Q: The target is a haloacid dehalogenase from Bacillota.

Target sequence: MSKVILFDLDGTLLPMDTDLFVKNYIQKLGSRVSHILDPHEFTKALLAGTDAMIRNLEEEKTNEQVFTESFLSLVNLNKEEIWPTLDKFYEETFPTLNYLTEPTPVAKKVVEEAVNQGYRIVIATNPLFPKAAIYERLRWAGINELTFDIVTVYEESVYTKPHVEYYRNICHRLEVKPEDCIMVGNDKQEDMSASQIGMKTFLVHGYVIDRGEPNYPINDEGTLEQLYDKLKGKLGIFAREID

Starting minibinder: MDVIERLRELAEKINNSPLRSLVELLIYYAEVIEKRKNNDDDDDDDDDEYDDYEFDIFSYFLWQFIRRLASAGEDDQEKAREILDILLELLGIR

Modelled complex:
């Protein structure tokens, strides 16, 4: 019997073309900092910091610390010279990007049904983004007032997808076995890699990301509406044991 | 050895076909950028500078490359990270 559901956000609970969103996000962020940092230098530092987070498997630093150290090593600014501008971007500009998403009331129905059945809930993003950006997207999805056991954000995470350490860390924090978890996502590599440690997997249709390889097991799949129906009906991987 | 030749040598050693295809696309844009950066430092002629459109496309595919290489096998990861270092240096040049 599964006890935890991990939900990806972008392209899963919040339908969107993730590639289009990221393109606009990087462009808007670069434009916002252009008065203090050349956009090409900014983008280089942003991408290098992202790579540093993805490569890191050490537990001593959060993803935020890894990113910040890498980013600042590549620009001729200290943190106090640029972070206030980044903070204003997340307060003022990032919220305007919601037009690139396609929110659905089905997301809330899925999460509420899982909670009503006694599942613990994780919002299992790839934790490359600040808390402010993640919680704004929870608001767009209509689920920001719900309670979650974990929301992965870069300020508090030490691993990234698709590393097994990311999924093991979540299991450790919740004191559960991977076989008691279901990972629900849209990315055939980053999300379905949860199967490597024995989590059950569900691929949400609409905005599937396929990076080519590796090909991980997918236990079930469908639209968010089909996910809701299967969860509500306790079908397949959502079947509940009678003690 | 020039930057583009080095990139092509590394790309030929990538085993993962989807990853190699992305690298080949990145090399195409890197070549365009490299050619334009060396033509004139003191003119505003479009032929002498990065096209912002091409920089945006290059940056976008570089983001995709970073996300995809994390799933690659260990042998491809070593080669892909050298490629990434080269491409990031090109991205930071005007």
């Amino acid at each position: 019997m599964s006890k935890v559901i991990l939900f990806d956000l972008d392209g899963t609970l919040l339908p969107m073309d993730t590639d289009l969103f990221v393109k606009n996000y990087i462009q808007k962020l670069g434009s916002r900092v252009s008065h203090i940092l050349d956009p090409h230098e900014f983008t280089k530092a942003l991408l290098a910091g992202t790579d540093a987070m993805i490569r890191n498997l050490e537990e001593e630093k959060t993803n935020e610390q890894v990113f910040t150290e890498s980013f600042l090593s590549l620009v001729n600014l200290n943190k106090e010279e640029i972070w206030p501008t980044l903070d204003k971007f997340y307060e003022e500009t990032f919220p305007t990007l919601n037009y690139l998403t396609e929110p659905t009331p089905v997301a809330k129905k899925v999460v509420e049904e899982a909670v009503n059945q006694g599942y613990r809930i994780v919002i299992a993003t790839n934790p490359l983004f600040p808390k402010a950006a993640i919680y704004e997207r929870l608001r767009w999805a209509g689920i920001n007032e719900l309670t979650f056991d974990i929301v992965t954000v870069y300020e508090e995470s030490v691993y990234t997808k698709p590393h097994v350490e990311y999924y093991r860390n979540i299991c450790h924090r919740l004191e559960v076995k991977p076989e008691d978890c279901i990972m629900v996502g849209n990315d055939k590599q980053e999300d379905m890699s949860a199967s490597q440690i024995g989590m059950k997997t569900f691929l949400v249709h609409g905005y599937v990301i396929d990076r080519g390889e590796p090909n991980y097991p997918i236990n079930d799949e469908g639209t968010l509406e089909q996910l809701y129906d299967k969860l509500k009906g306790k079908l397949g991987i959502f079947a509940r044991e009678i003690d | 050895m020039d930057v583009i030749e080095r990139l092509r040598e590394l790309a030929e050693k990538i085993n993962n076909s989807p990853l190699r295809s992305l690298v080949e696309l990145l090399i195409y844009y890197a070549e365009v950028i490299e050619k334009r950066k060396n033509n004139d430092d003191d003119d505003d002629d479009d032929d002498d500078e990065y096209d912002d459109y091409e920089f945006d496309i290059f940056s976008y595919f570089l983001w995709q490359f970073i996300r995809r290489l994390a799933s690659a096998g260990e042998d491809d990861q070593e080669k892909a990270r050298e490629i990434l270092d080269i491409l990031l240096e090109l991205l930071g040049i005007r």

A: All structures and changes in binding discussed here are computed predictions, not laboratory measurements.

Q: What does R94S do? The binder's C-terminal arginine only grazes target H40.

A: It is predicted to stabilize the complex. S94 makes no lasting contact, and binder W63 loses touch with target F129, so the contacts don't explain the gain. This variant becomes the template, the best design so far, on which further mutations are made.

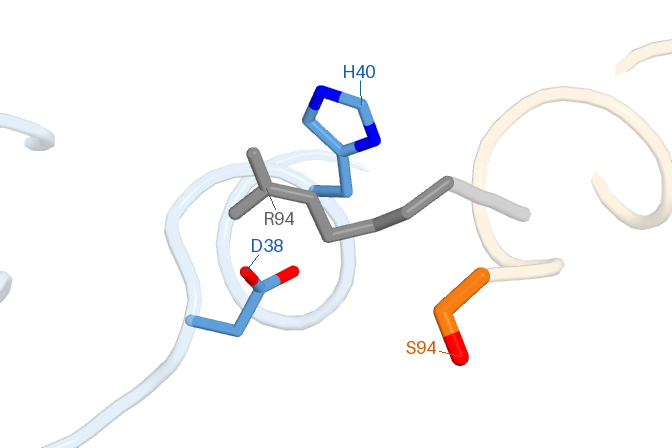
R94S near target D38 and H40, with the old side chain in gray, the new one in orange and target residues in blue. Dashes in these pictures mark polar contacts in a single prediction; the text goes by what most predictions agree on, which may be fewer bonds.

Q: And W63S? This helix 3 tryptophan lies against target V22, I26, L47 and T50.

A: A large destabilization is predicted, and the template stays. The binder can no longer be placed reliably. Serine is probably far too small and polar to cover this mostly hydrophobic patch.

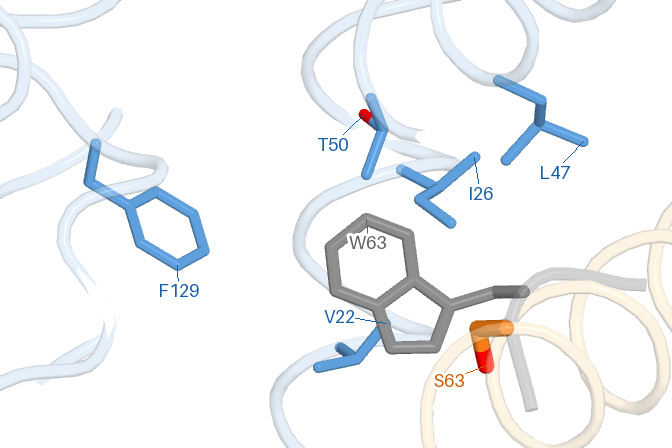
W63S laid onto the template's pose, with target V22, I26, L47, T50 and F129.

Q: What about R68Q with L88V? R68 in helix 3 rests on target R211 and hydrogen-bonds to its backbone, while L88 in helix 4 touches target A48.

A: The pair is predicted to destabilize the complex and is dropped. Q68 keeps the arginine's contacts, but V88 falls short of the target, and binder E89 loses its salt bridge to target K44. That suggests a looser helix 4, though this variant cannot separate the two mutations.

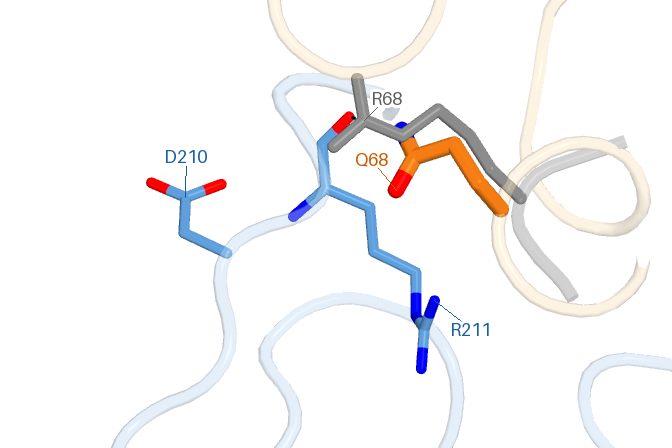
R68Q beside target D210 and R211.

Q: Y60 in helix 3 touches target D19 and K23 and hydrogen-bonds to D19. How does Y60K fare?

A: It is predicted to destabilize the complex severely, so the tyrosine stays. K60 only brushes D19, despite their opposite charges. Lysine probably offers a poorer packing surface, and target K23 may repel it.

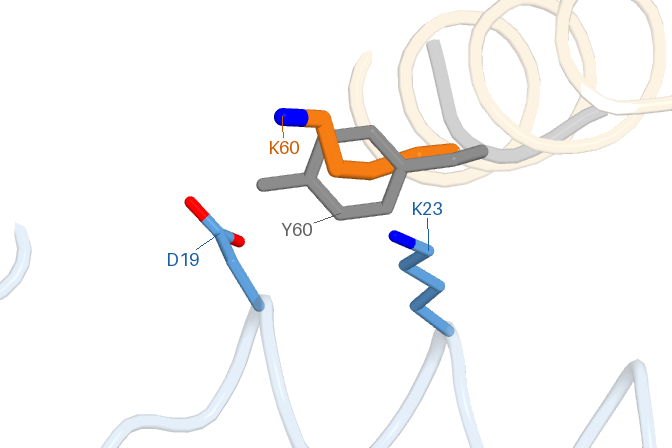
Y60K with target D19 and K23.

Q: S59, also in helix 3, makes faint contact with target T43 and L47. What happens with S59Y?

A: The prediction is a much less stable complex, and the serine is retained. Y59 lies against target H40, T43 and L47 and hydrogen-bonds to H40, but binder Y60, E89 and L91 lose contacts with target K23, K44 and T43, respectively. The ring may wedge its neighbours away from the surface.

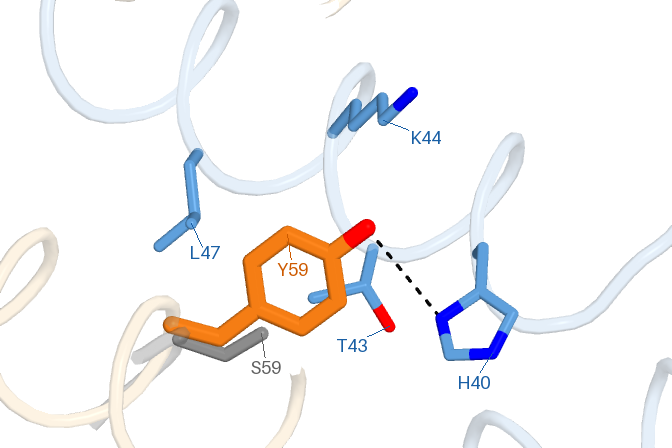
S59Y among target H40, T43, K44 and L47.

Q: What of A70M with S71V? At the end of helix 3, A70 touches target P162 and S71 touches target Q189.

A: Together they are predicted to destabilize the complex, so neither is kept. M70 shifts to target I54, while V71 meets target P162 and P214. The pair may fit this corner awkwardly, but the contacts show no clear cause.

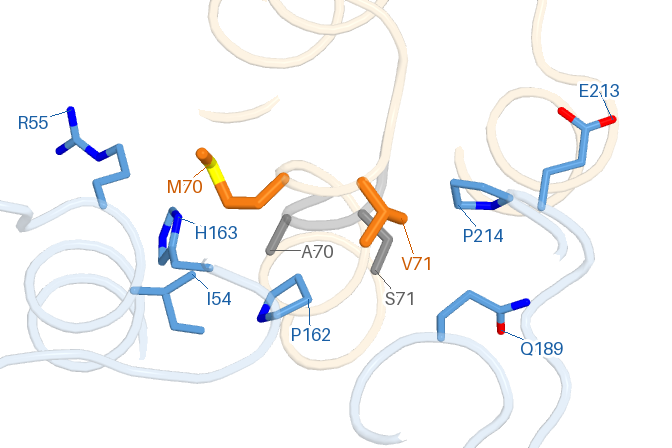
A70M and S71V with target I54, R55, P162, H163, Q189, E213 and P214.

Q: And D56A with R67Y, both in helix 3? D56 skims target Q27. R67 touches target L128 and forms a salt bridge with target E190, close to the target's positively charged R211.

A: This variant is predicted to be strongly destabilizing and is set aside. A56 has no consistent partner. Y67 touches target I54, L128, E190 and R211 but cannot form the salt bridge, and binder A70 leaves target P162. The lost charge pair is a plausible cause, although D56A may contribute.

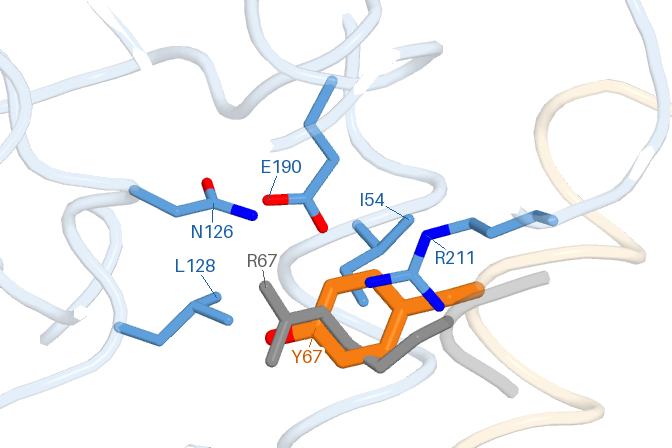
R67Y with target I54, N126, L128, E190 and R211.

Q: How about L88Q, at the helix 4 leucine that rests on target A48?

A: Predicted stability falls sharply, and the template is unchanged. Q88 hardly reaches A48, while binder L84, E89 and L91 lose their contacts with target D51, K44 and T43, respectively. Leucine seems to seat this whole stretch of helix in a way that polar glutamine cannot.

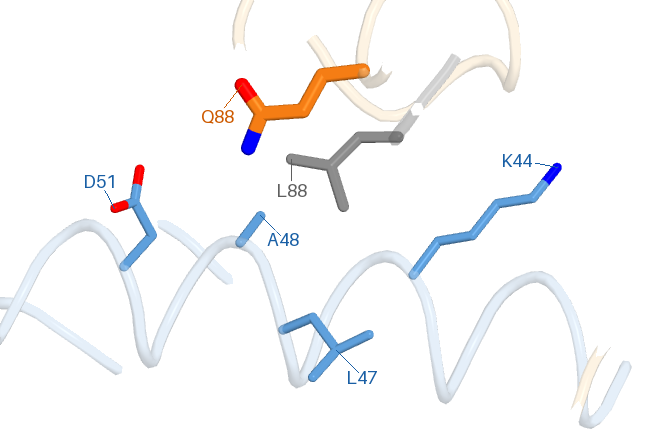
L88Q with target K44, L47, A48 and D51.

Q: What does L88V do alone, at that same contact with target A48?

A: It is predicted to destabilize the complex greatly and is not kept. No dependable binding arrangement emerges. Valine is hydrophobic but shorter than leucine and less suited to a helix, so shape probably matters too. The loss was milder with R68Q present, for reasons the contacts don't reveal.

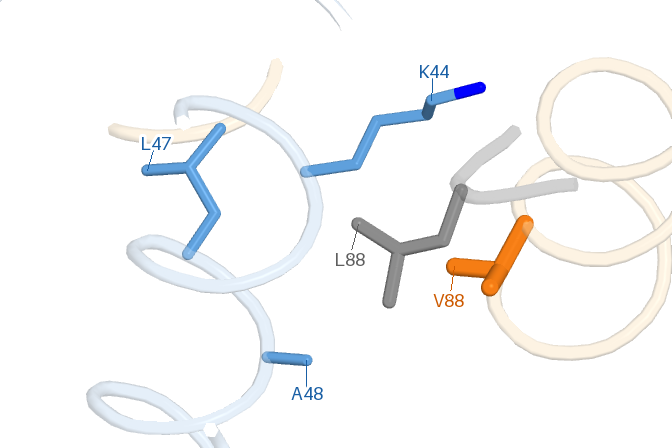
L88V with target K44, L47 and A48.

Q: L62 in helix 3 leans on target L47. What is the effect of L62I?

A: The complex is predicted to be more stable, and the template now carries I62 along with S94. Isoleucine touches the same L47. Its different branching may fit more snugly, though the contacts show no difference.

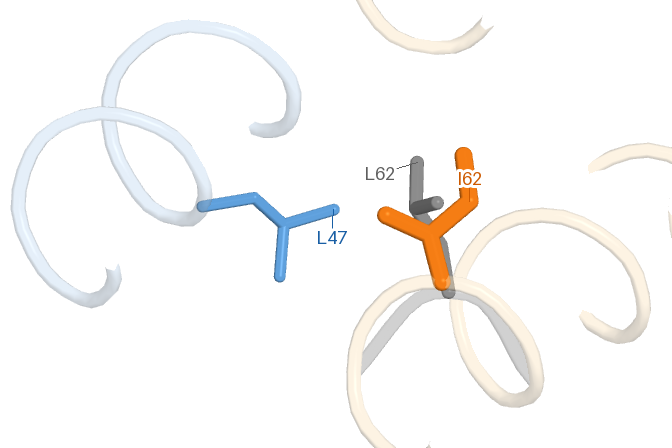
L62I against target L47.

Q: What about P18K with R81E? P18 in helix 2 touches target G212. R81 in helix 4 forms a salt bridge with target D51 and lies against the target's like-charged R55.

A: Strong destabilization is predicted, and both are discarded. K18 touches target R211 and G212 and hydrogen-bonds to the backbone of target D210. E81 loses the D51 bridge and scarcely meets R55, while binder L88 and E89 lose hold of target A48 and K44. Reversing the charge near D51 may unseat helix 4, but replacing the rigid proline could also cost something.

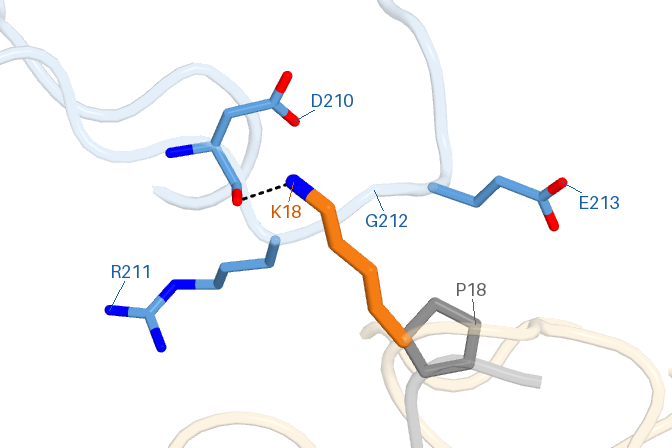
P18K with target D210, R211, G212 and E213.

Q: And Y60L with S71L? In this template, Y60 touches and hydrogen-bonds to target D19, and S71 lightly brushes target P162, Q189, E213 and P214.

A: The pair is predicted to stabilize the complex, and both join the template. L60 gives up the hydrogen bond but lies against target D19, V22 and K23. L71 nestles among target P162, Q189, R211 and P214. Better nonpolar packing is the likely reason, though neither leucine can be credited alone.

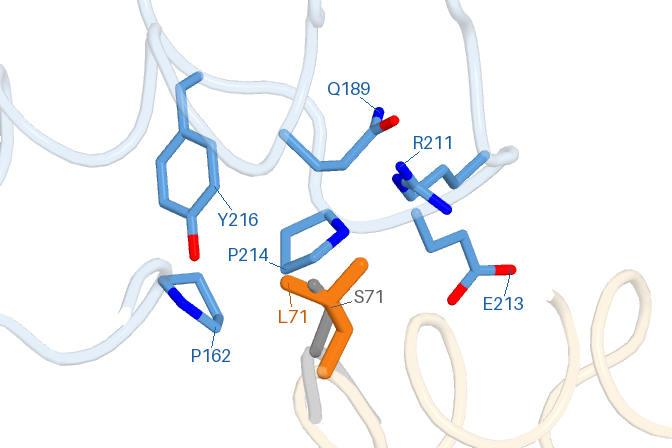
S71L with target P162, Q189, R211, E213, P214 and Y216.

Q: W63 now touches target V22, L47, T50 and F129. What does W63Y do?

A: Predicted stability is essentially unchanged, so tryptophan stays. Y63 keeps V22, L47 and T50 but misses F129. Given the serine result, a large aromatic ring seems to supply most of what this patch needs.

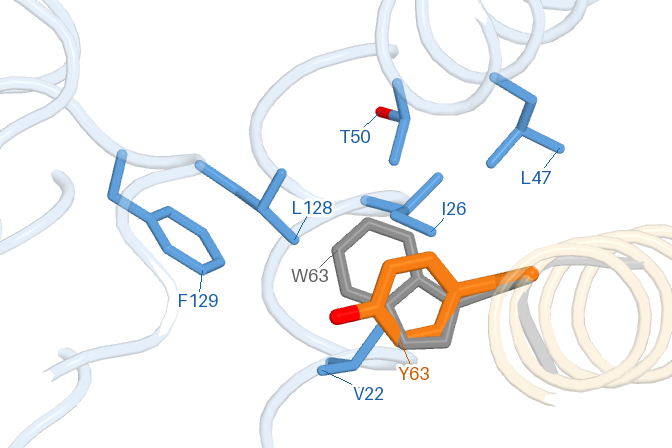
W63Y with target V22, I26, L47, T50, L128 and F129.

Q: Q64 in helix 3 hydrogen-bonds to target D19. How does Q64K compare?

A: It is predicted to be about neutral and is not adopted. K64 rests on D19 and forms a salt bridge with it, apparently trading one polar interaction for another of similar worth.

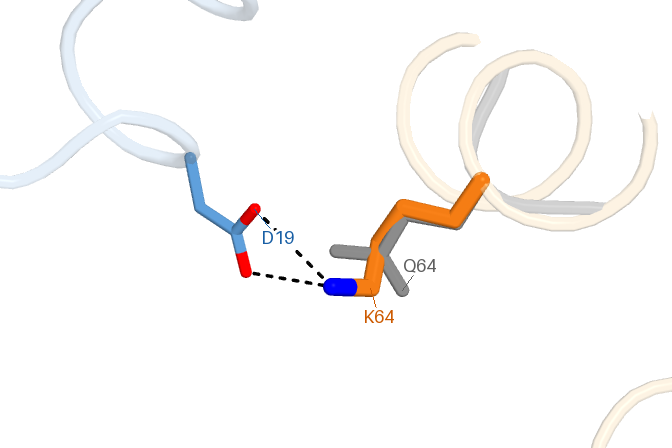
Q64K beside target D19.

Q: And I57E, where the helix 3 isoleucine touches target K23?

A: No real change in stability is predicted, and I57 remains. E57 forms a salt bridge with K23, which may only repay the lost packing and the cost of drawing water away from the charges.

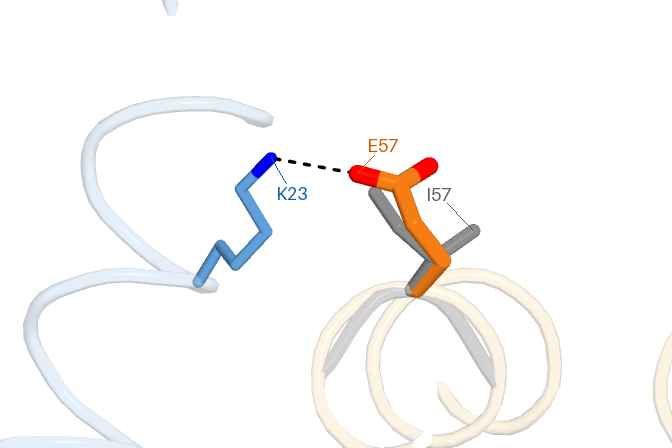
I57E beside target K23.

Q: What about F55A with A70P? In helix 3, F55 touches target H40 and T43, and A70 touches target P162.

A: The complex is predicted to be about as stable as before, so the template stands. A55 keeps only H40, while P70 touches target I54 as well as P162. Proline may be tolerated because the helix ends nearby, though opposing effects of the two mutations could also cancel.

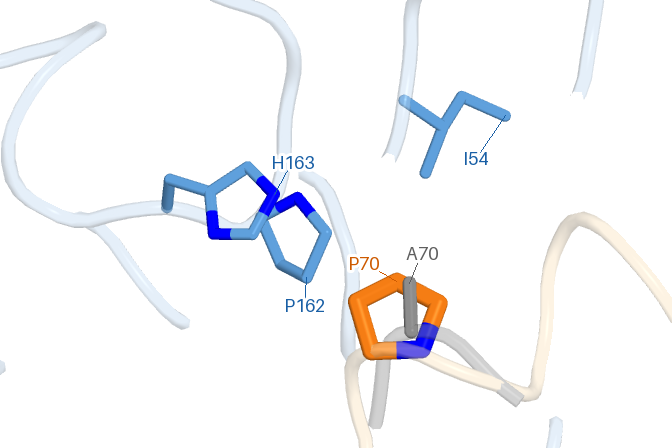
A70P with target I54, P162 and H163.

Q: How does F55L fare, replacing that ring against target H40 and T43?

A: The predicted effect is neutral, and F55 is retained. L55 keeps H40 and loses T43, suggesting that the ring's extra reach adds little.

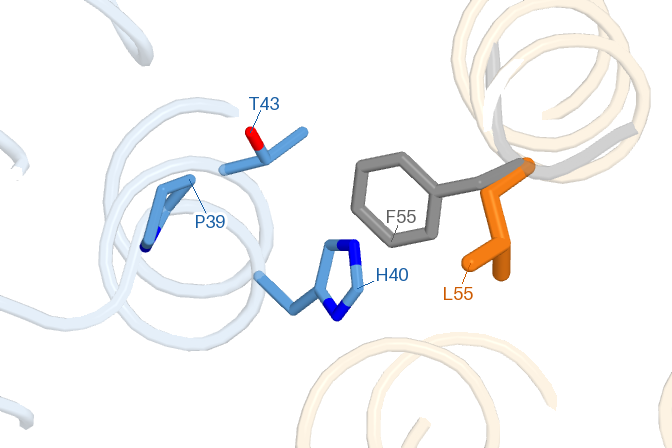
F55L with target P39, H40 and T43.

Q: Which design is best overall?

A: The template carrying Y60L, L62I, S71L and R94S. It is predicted to form a far more stable complex than the starting design, with a confidently modelled interface.

Final sequence: MDVIERLRELAEKINNSPLRSLVELLIYYAEVIEKRKNNDDDDDDDDDEYDDYEFDIFSLFIWQFIRRLALAGEDDQEKAREILDILLELLGIS

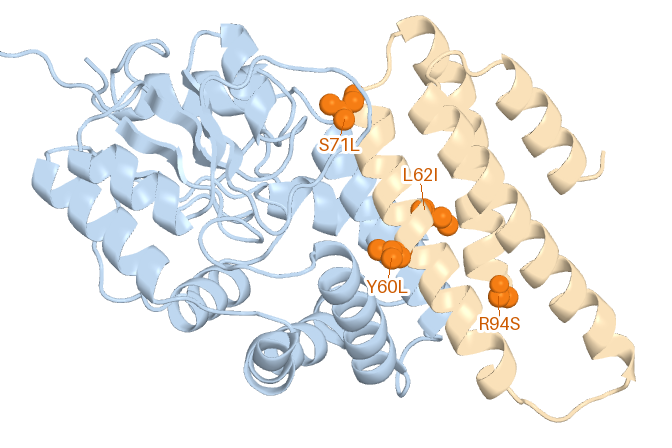
The whole final complex, with the target in pale blue, the binder in pale orange and side chains that differ from the start as orange spheres.

Q: What does this target want from a binder?

A: The predictions favor well-fitted hydrophobic side chains on helices 3 and 4. Binder position 63 needs a large aromatic, tryptophan or tyrosine, over target V22, L47 and T50. Position 88 prefers leucine against target L47 and A48, and position 62 prefers isoleucine on L47. Leucines at 60 and 71 are favored as a pair, one by target V22 and K23 and the other by target P162 and P214.

Around this core, the predictions support keeping the salt bridges from binder R67 to target E190, R81 to target D51 and E89 to target K44, although none was changed alone. Positions 55, 57 and 64 are more forgiving, and new salt bridges from 57 or 64 bring no predicted gain. At the C-terminus, serine is favored over arginine.

The substitutions to avoid are serine at 63, valine or glutamine at 88, lysine at 60 and a bulky tyrosine at 59, where new contacts come at the neighbours' expense.